Changing a minibinder against a bacterial flavoprotein

Target, a bacterial flavoprotein: MFLIISSSLNPSSNSRKMGLFLNKELKSKNVSCDFLDLQNYSIPFCGDKSAYDNIHVKNIKEKILNAKTIVICSPIYNYDLSASIKNILELTGKAWYEKNVGFLCAAGGKSSYMSPMSFMNSMILDFRCLIIPQFVYALGSDFDESRIISKDIKERILSLANYAVLLNDKLR

Starting minibinder: SRRLHQVLEYLRRLFGESRSPGIARLFEELAEEARERFEDVDDPEGLFEMGNFLDEFQSTMVRKLVAESN

This is the structural model for those sequences.
Amino acid sequence: MFLIISSSLNPSSNSRKMGLFLNKELKSKNVSCDFLDLQNYSIPFCGDKSAYDNIHVKNIKEKILNAKTIVICSPIYNYDLSASIKNILELTGKAWYEKNVGFLCAAGGKSSYMSPMSFMNSMILDFRCLIIPQFVYALGSDFDESRIISKDIKERILSLANYAVLLNDKLR
Amino acid sequence: SRRLHQVLEYLRRLFGESRSPGIARLFEELAEEARERFEDVDDPEGLFEMGNFLDEFQSTMVRKLVAESN
């Protein structure tokens, strides 16, 4: 079971466009895949202890528990992933243990390329996640209003998908 | 460190003796390097460097596995 998480709360998100492209490609290969769009939910912040009892948090945690492979689609804000995905990680915690995790990131500029590494290091060190090579980092020029227009970005997403499928099969 | 031990233990389950000798040997070489460099690390900067190394370690192992599958 694959889970794609689109973490952007922006309706015009470029990172969501990458997630939607991946979802279509996995389904065309008959890969069981669920798509979770965080913009569709009101998720409480982790500082509130009652947040762990929220029905959406519980349902998201169950989706994470049931997935072996998770792909995070996130904008890059202030040299880091979105606050929404960091909040989900905190709220769902141990559900991330030993997952295969991939990243599709969209940024405003090239200088933020290394920004996902702090998040990846947390995934490796605290949860023993296996990071699917190579994370995809796209710029605004790689998109139009509705879709990915860059052949290179599409090819990188397809490469990540092939690695993810192989890892899911070989590292069971 | 405890984090390093736990990560290497998991990676050994994935890339250890059950794999081809080439993959298993590469794993042991990288695991030994990880221990030599990071065994006593518990400070924030060192942990960040360890995470970067383990990311590259994993990627190397994954690429080797994929190459042998083709």

All structures and binding effects described here come from computation, not from measurement.

The first variant, Y10I/F48W/V62K, is predicted to be severely damaging. In the starting design, the incumbent for now, binder Y10 hydrogen-bonds to target K68 and the E98 backbone, while binder V62 sits among target L130, P133, Y163 and L167. Isoleucine cannot make those bonds, and lysine brings charge to a hydrophobic patch. Either could matter, but the variant has no reliable pose to inspect.

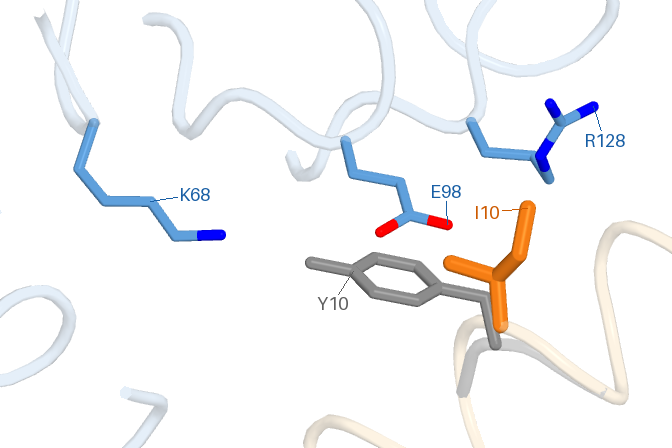
Y10I overlaid on the incumbent's pose near target K68, E98 and R128, with the old side chain gray, the new one orange and target residues blue. Here and below, any dashes link polar atoms that lie close in one sampled model; the text goes by what most predictions agree on, which may be fewer bonds.

Y10R/G51F/Q58W is expected to reduce affinity sharply. No dependable complex emerges. Binder Q58 normally hydrogen-bonds to the backbone of target C129 and I131, an arrangement tryptophan is unlikely to reproduce. Phenylalanine may also crowd the space beside target N121, I124 and L125.

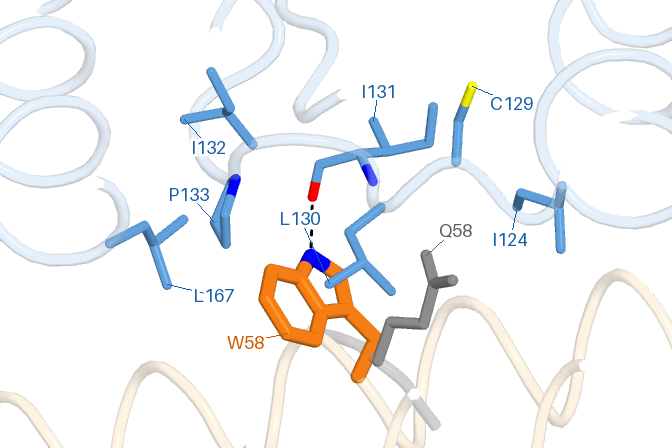
Q58W with target I124, C129, L130, I131, P133 and their neighbors.

Y10H/N52V is predicted to weaken binding. Binder H10 still lies against target E98 and R128 but lacks the tyrosine's hydrogen bonds. Binder V52 trades a hydrogen bond to target N121 for contact with M117. Packing alone seems a poor substitute for these polar links.

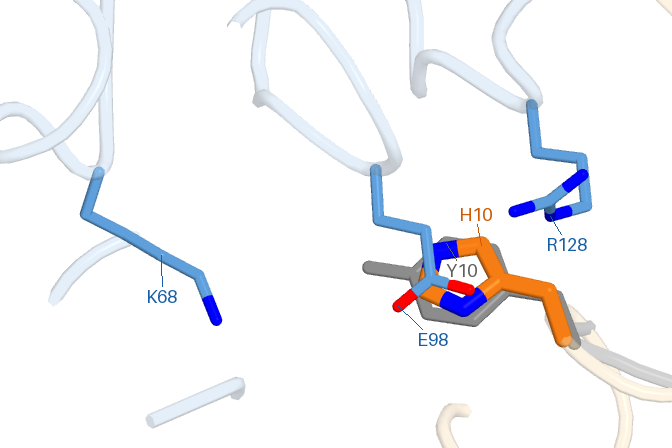
Y10H beside target K68, E98 and R128.

Affinity is expected to fall with R3M/L14I. Methionine keeps binder R3's contact with target L125 but, being uncharged, loses the salt bridge to D126. Binder I14 still meets target L171, although binder F15 and L65 lose touch with it, and L65 now meets target K170. Either loss could be responsible.

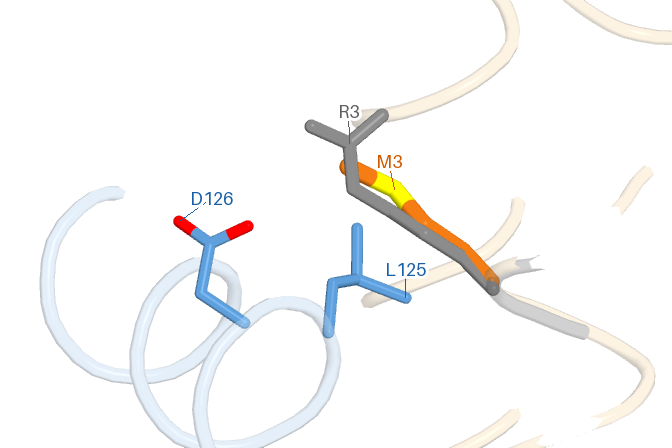
R3M beside target L125 and D126.

L11E/F15N is predicted to weaken binding greatly. The variant's placement is uncertain, but in the incumbent binder F15 rests against target L171 and binder L11 grazes target L130. Polar replacements are probably ill suited to these leucines.

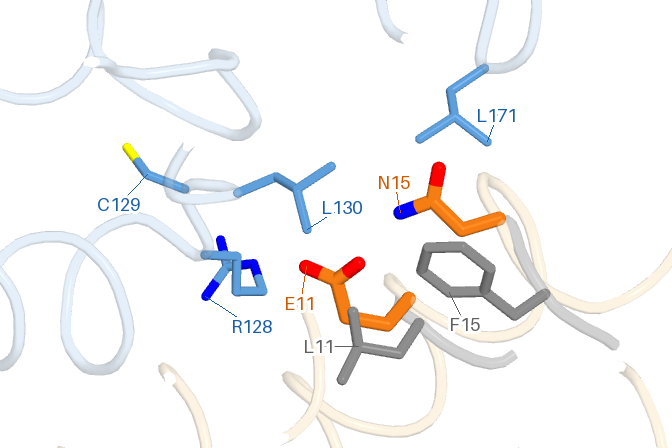
F15N and L11E overlaid on the incumbent's pose near target R128, C129, L130 and L171.

L54F/D55T is predicted to be tolerated, with no clear gain. Both binder positions loosen their contact with target I124, while binder V7 and M50 pick up target L125. These shifts may cancel, and the incumbent stays.

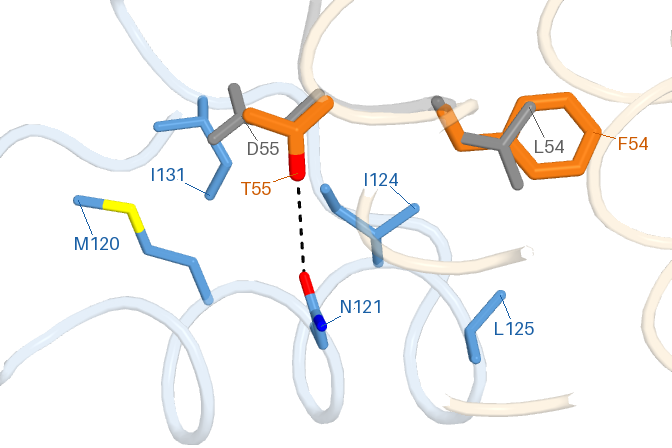
D55T and L54F with target M120, N121, I124, L125 and I131.

A large drop in affinity is expected from F15N/V66P. The variant again removes the binder ring next to target L171, and it puts proline, a helix breaker, where the binder's third helix meets target Y163 and L166. Without a trustworthy pose, both explanations remain tentative.

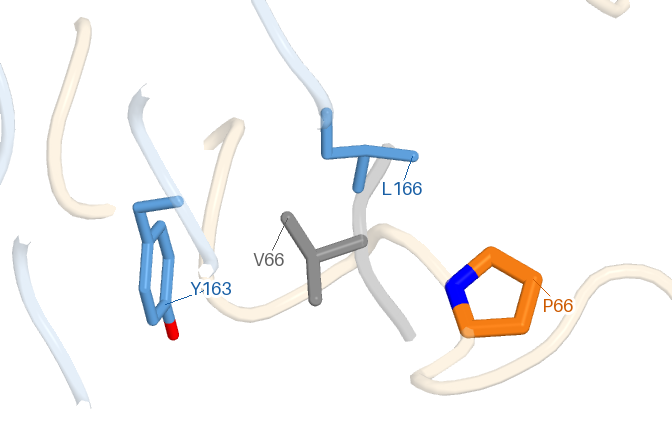
V66P overlaid on the incumbent's pose near target Y163 and L166.

Y10V/Q58A is predicted to be strongly damaging. Neither new side chain can form hydrogen bonds, so the binder presumably loses its anchors to target K68 and the backbone of E98, C129 and I131. The modelled complex is too uncertain to confirm this.

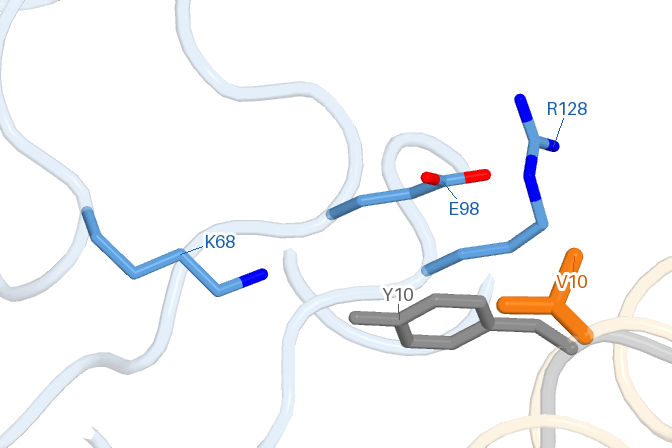
Y10V overlaid on the incumbent's pose near target K68, E98 and R128.

D55Q/R63H is predicted to strengthen binding. Binder D55 lay against target I124, and the longer, neutral glutamine reaches M120 too. Binder R63 only skimmed the target, whereas histidine settles against target P133 and Y163 and hydrogen-bonds to the tyrosine. Both changes plausibly suit this largely nonpolar surface, though their contributions cannot be separated. This variant becomes the incumbent.

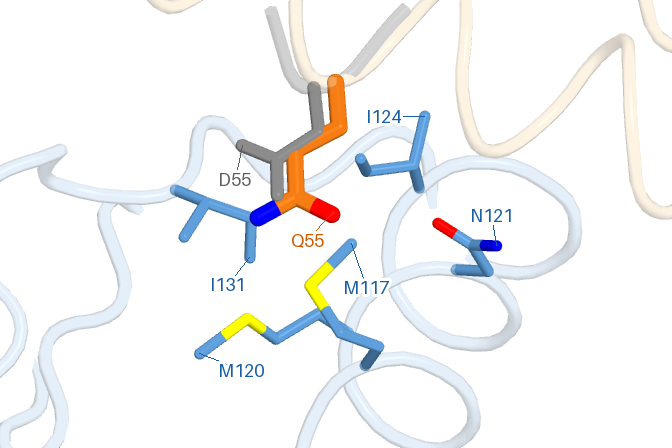
D55Q with target M117, M120, N121, I124 and I131.

E45A/E49R/S59A is expected to leave affinity about where it is. Binder positions 45 and 49 make no lasting target contact before or after, and position 59 just brushes target P133. A hydrogen bond appears between binder F48 and target N121, involving the backbone, but the incumbent is kept.

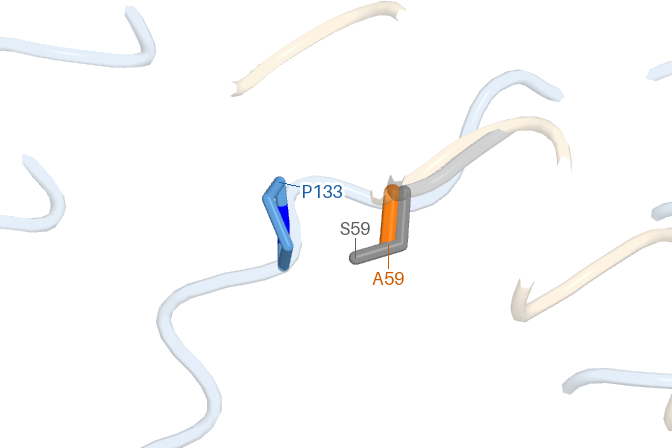
S59A beside target P133.

L11Q/L54M/S59D is expected to reduce affinity. Binder position 11 loses its light touch on target L130, position 54 draws back from target I124, and binder S69 leaves target L166. Aspartate also places charge near target P133. New contacts from binder V7 and M50 to target L125 apparently do not compensate.

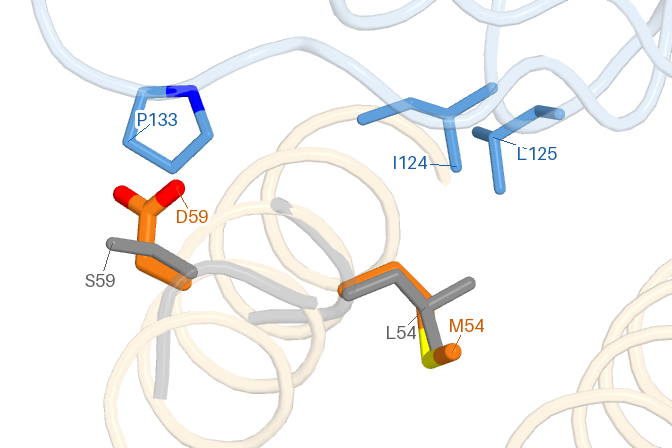
L54M and S59D with target I124, L125 and P133.

For V7K/L65M, the prediction is much weaker binding. Binder K7 keeps the valine's contact with target I124, adds R128 and hydrogen-bonds to the C129 backbone. Binder M65 exchanges target L166 for L167 and K170 while keeping L171. However, binder Q58 loses its bonds to target C129 and I131. The lysine may displace it, a reminder that a new contact can cost an established one.

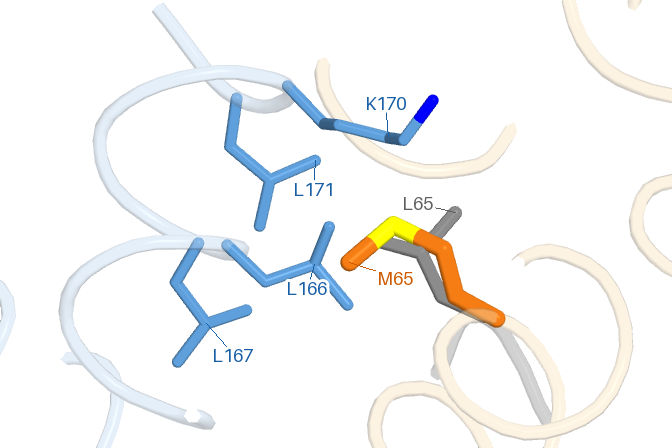
L65M with target L166, L167, K170 and L171.

L14Q/F48S/V66A is predicted to be advantageous. Binder Q14 preserves the leucine's contact with target L171 and adds a hydrogen bond to the R172 backbone, a plausible but unisolated source of the gain. Binder S48 remains peripheral, and A66 still meets target Y163. Elsewhere, binder Y10 loses its bond to target K68, binder V62 leaves target L130, and binder L65 shifts from target L171 to K170. All three changes pass into the new incumbent.

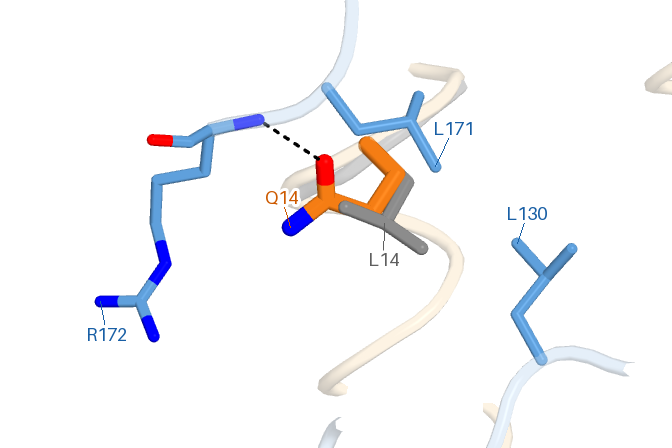
L14Q with target L130, L171 and R172.

R19Q/L47Y is predicted to be tolerated but does not replace the incumbent. Glutamine maintains the hydrogen bond from the binder's loop to the target K170 backbone, suggesting that arginine's charge is dispensable there. Binder position 47 stays at the fringe of target L125.

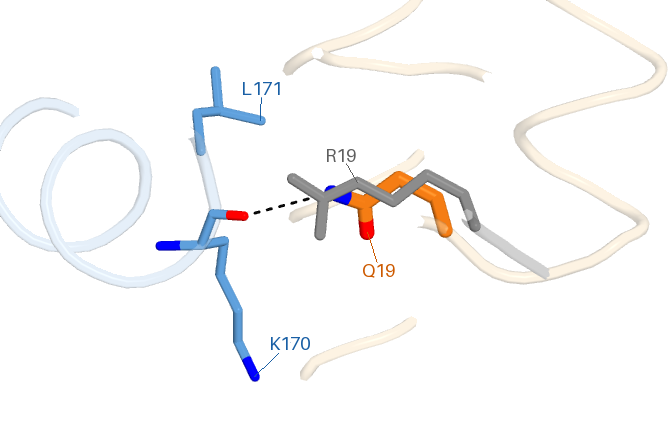
R19Q beside target K170 and L171.

M50W/G51S is expected to reduce affinity greatly. Both binder positions go from glancing to firm contact with target L125, and S51 hydrogen-bonds to target N121. Yet binder V7 loses target I124, and binder L65 loses target K170. The added bulk may push the binder out of its seat, though the contacts only partly explain so large an effect.

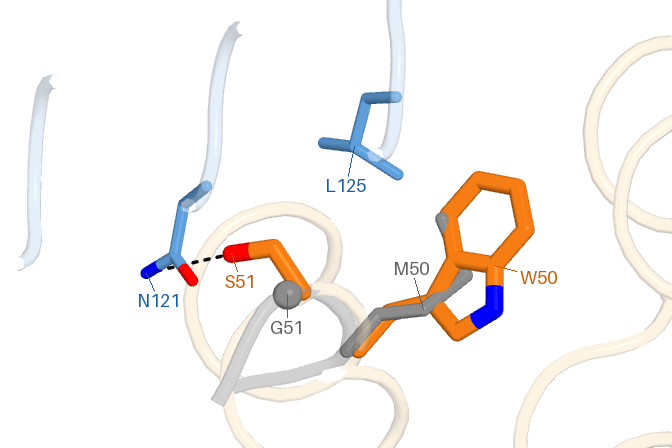
G51S and M50W beside target N121 and L125.

Q55Y/H63V is predicted to make little difference to binding. Binder Y55 extends the glutamine's contacts with target M117, M120 and I124 to I131 and F135, while binder V63 gives up target P133 and the hydrogen bond to Y163. Binder Q6 gains a bond to target R128, and binder L65 leaves target K170. Gains and losses may balance, and the incumbent stands.

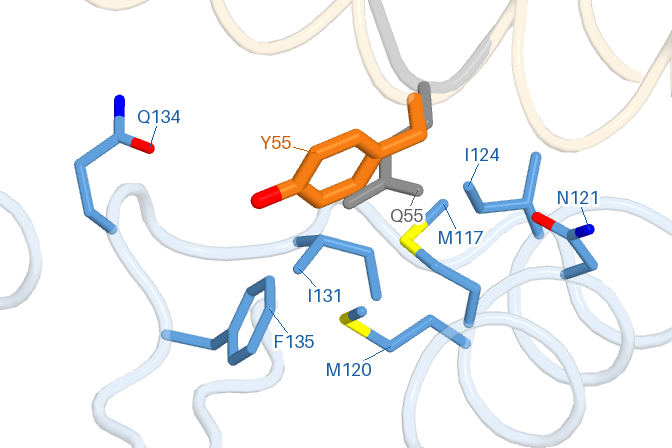
Q55Y with target M117, M120, I124, I131, F135 and their neighbors.

R3S/R19H/Q58E is predicted to be severely damaging. No credible pose is found. Serine cannot replace binder R3's salt bridge to target D126, and histidine may not reach the target K170 backbone. Glutamate matches binder Q58 in shape but cannot donate a hydrogen bond, which may spoil its pairing with the target backbone.

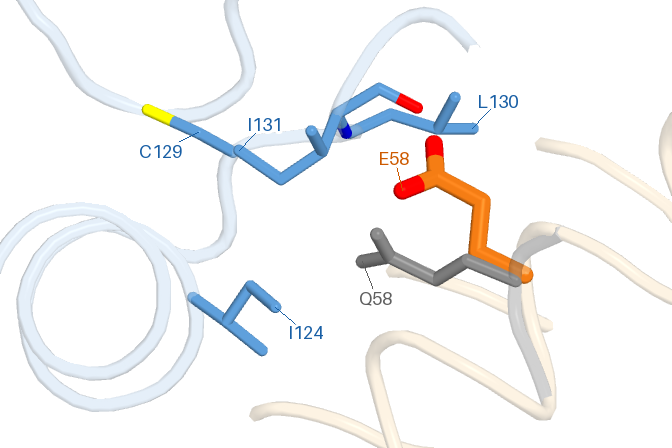
Q58E overlaid on the incumbent's pose near target I124, C129, L130 and I131.

The best design is therefore the incumbent carrying L14Q/F48S/D55Q/R63H/V66A. It is predicted to bind far more strongly than the start, with a confidently modelled interface.

Final minibinder: SRRLHQVLEYLRRQFGESRSPGIARLFEELAEEARERFEDVDDPEGLSEMGNFLQEFQSTMVHKLAAESN

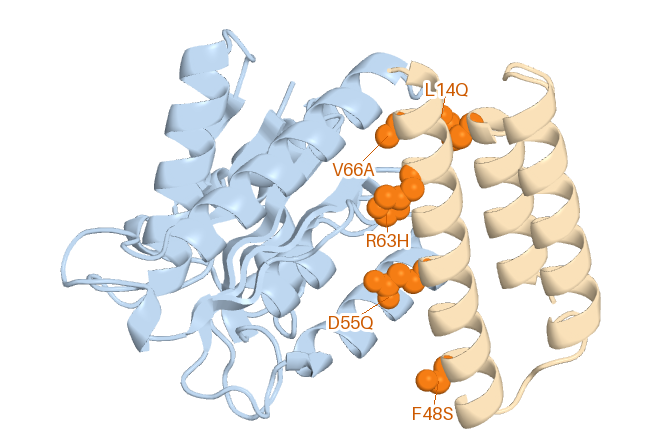
The final complex, with the target pale blue, the binder pale orange and the side chains that differ from the start as orange spheres.

For this target, the predictions favor hydrophobic contact framed by well-placed hydrogen bonds, many of them to the target's backbone. On the binder's third helix, that means glutamine at 58 for target C129 and I131, asparagine at 52 for target N121, and a compact nonpolar residue at 62 for target P133, Y163 and L167. Binder L54 and a neutral residue at 55 cover target I124, while H63 and A66 meet target Y163.

On the binder's first helix, they favor arginine at 3 for target D126, valine at 7 for target I124, and tyrosine at 10 for target E98 and R128, with binder R13 also pairing with E98. Glutamine at 14 reaches the target R172 backbone, and phenylalanine at 15 covers target L130 and L171. In the following loop, arginine or glutamine at 19 can bond to target K170. Binder positions 45, 47 and 49 appear permissive.

The predictions disfavor replacing binder R3, Y10, F15 or Q58, putting lysine at 7 or 62, making 11 polar, enlarging G51 and placing proline at 66. Because every variant combines changes, each of these preferences is an inference.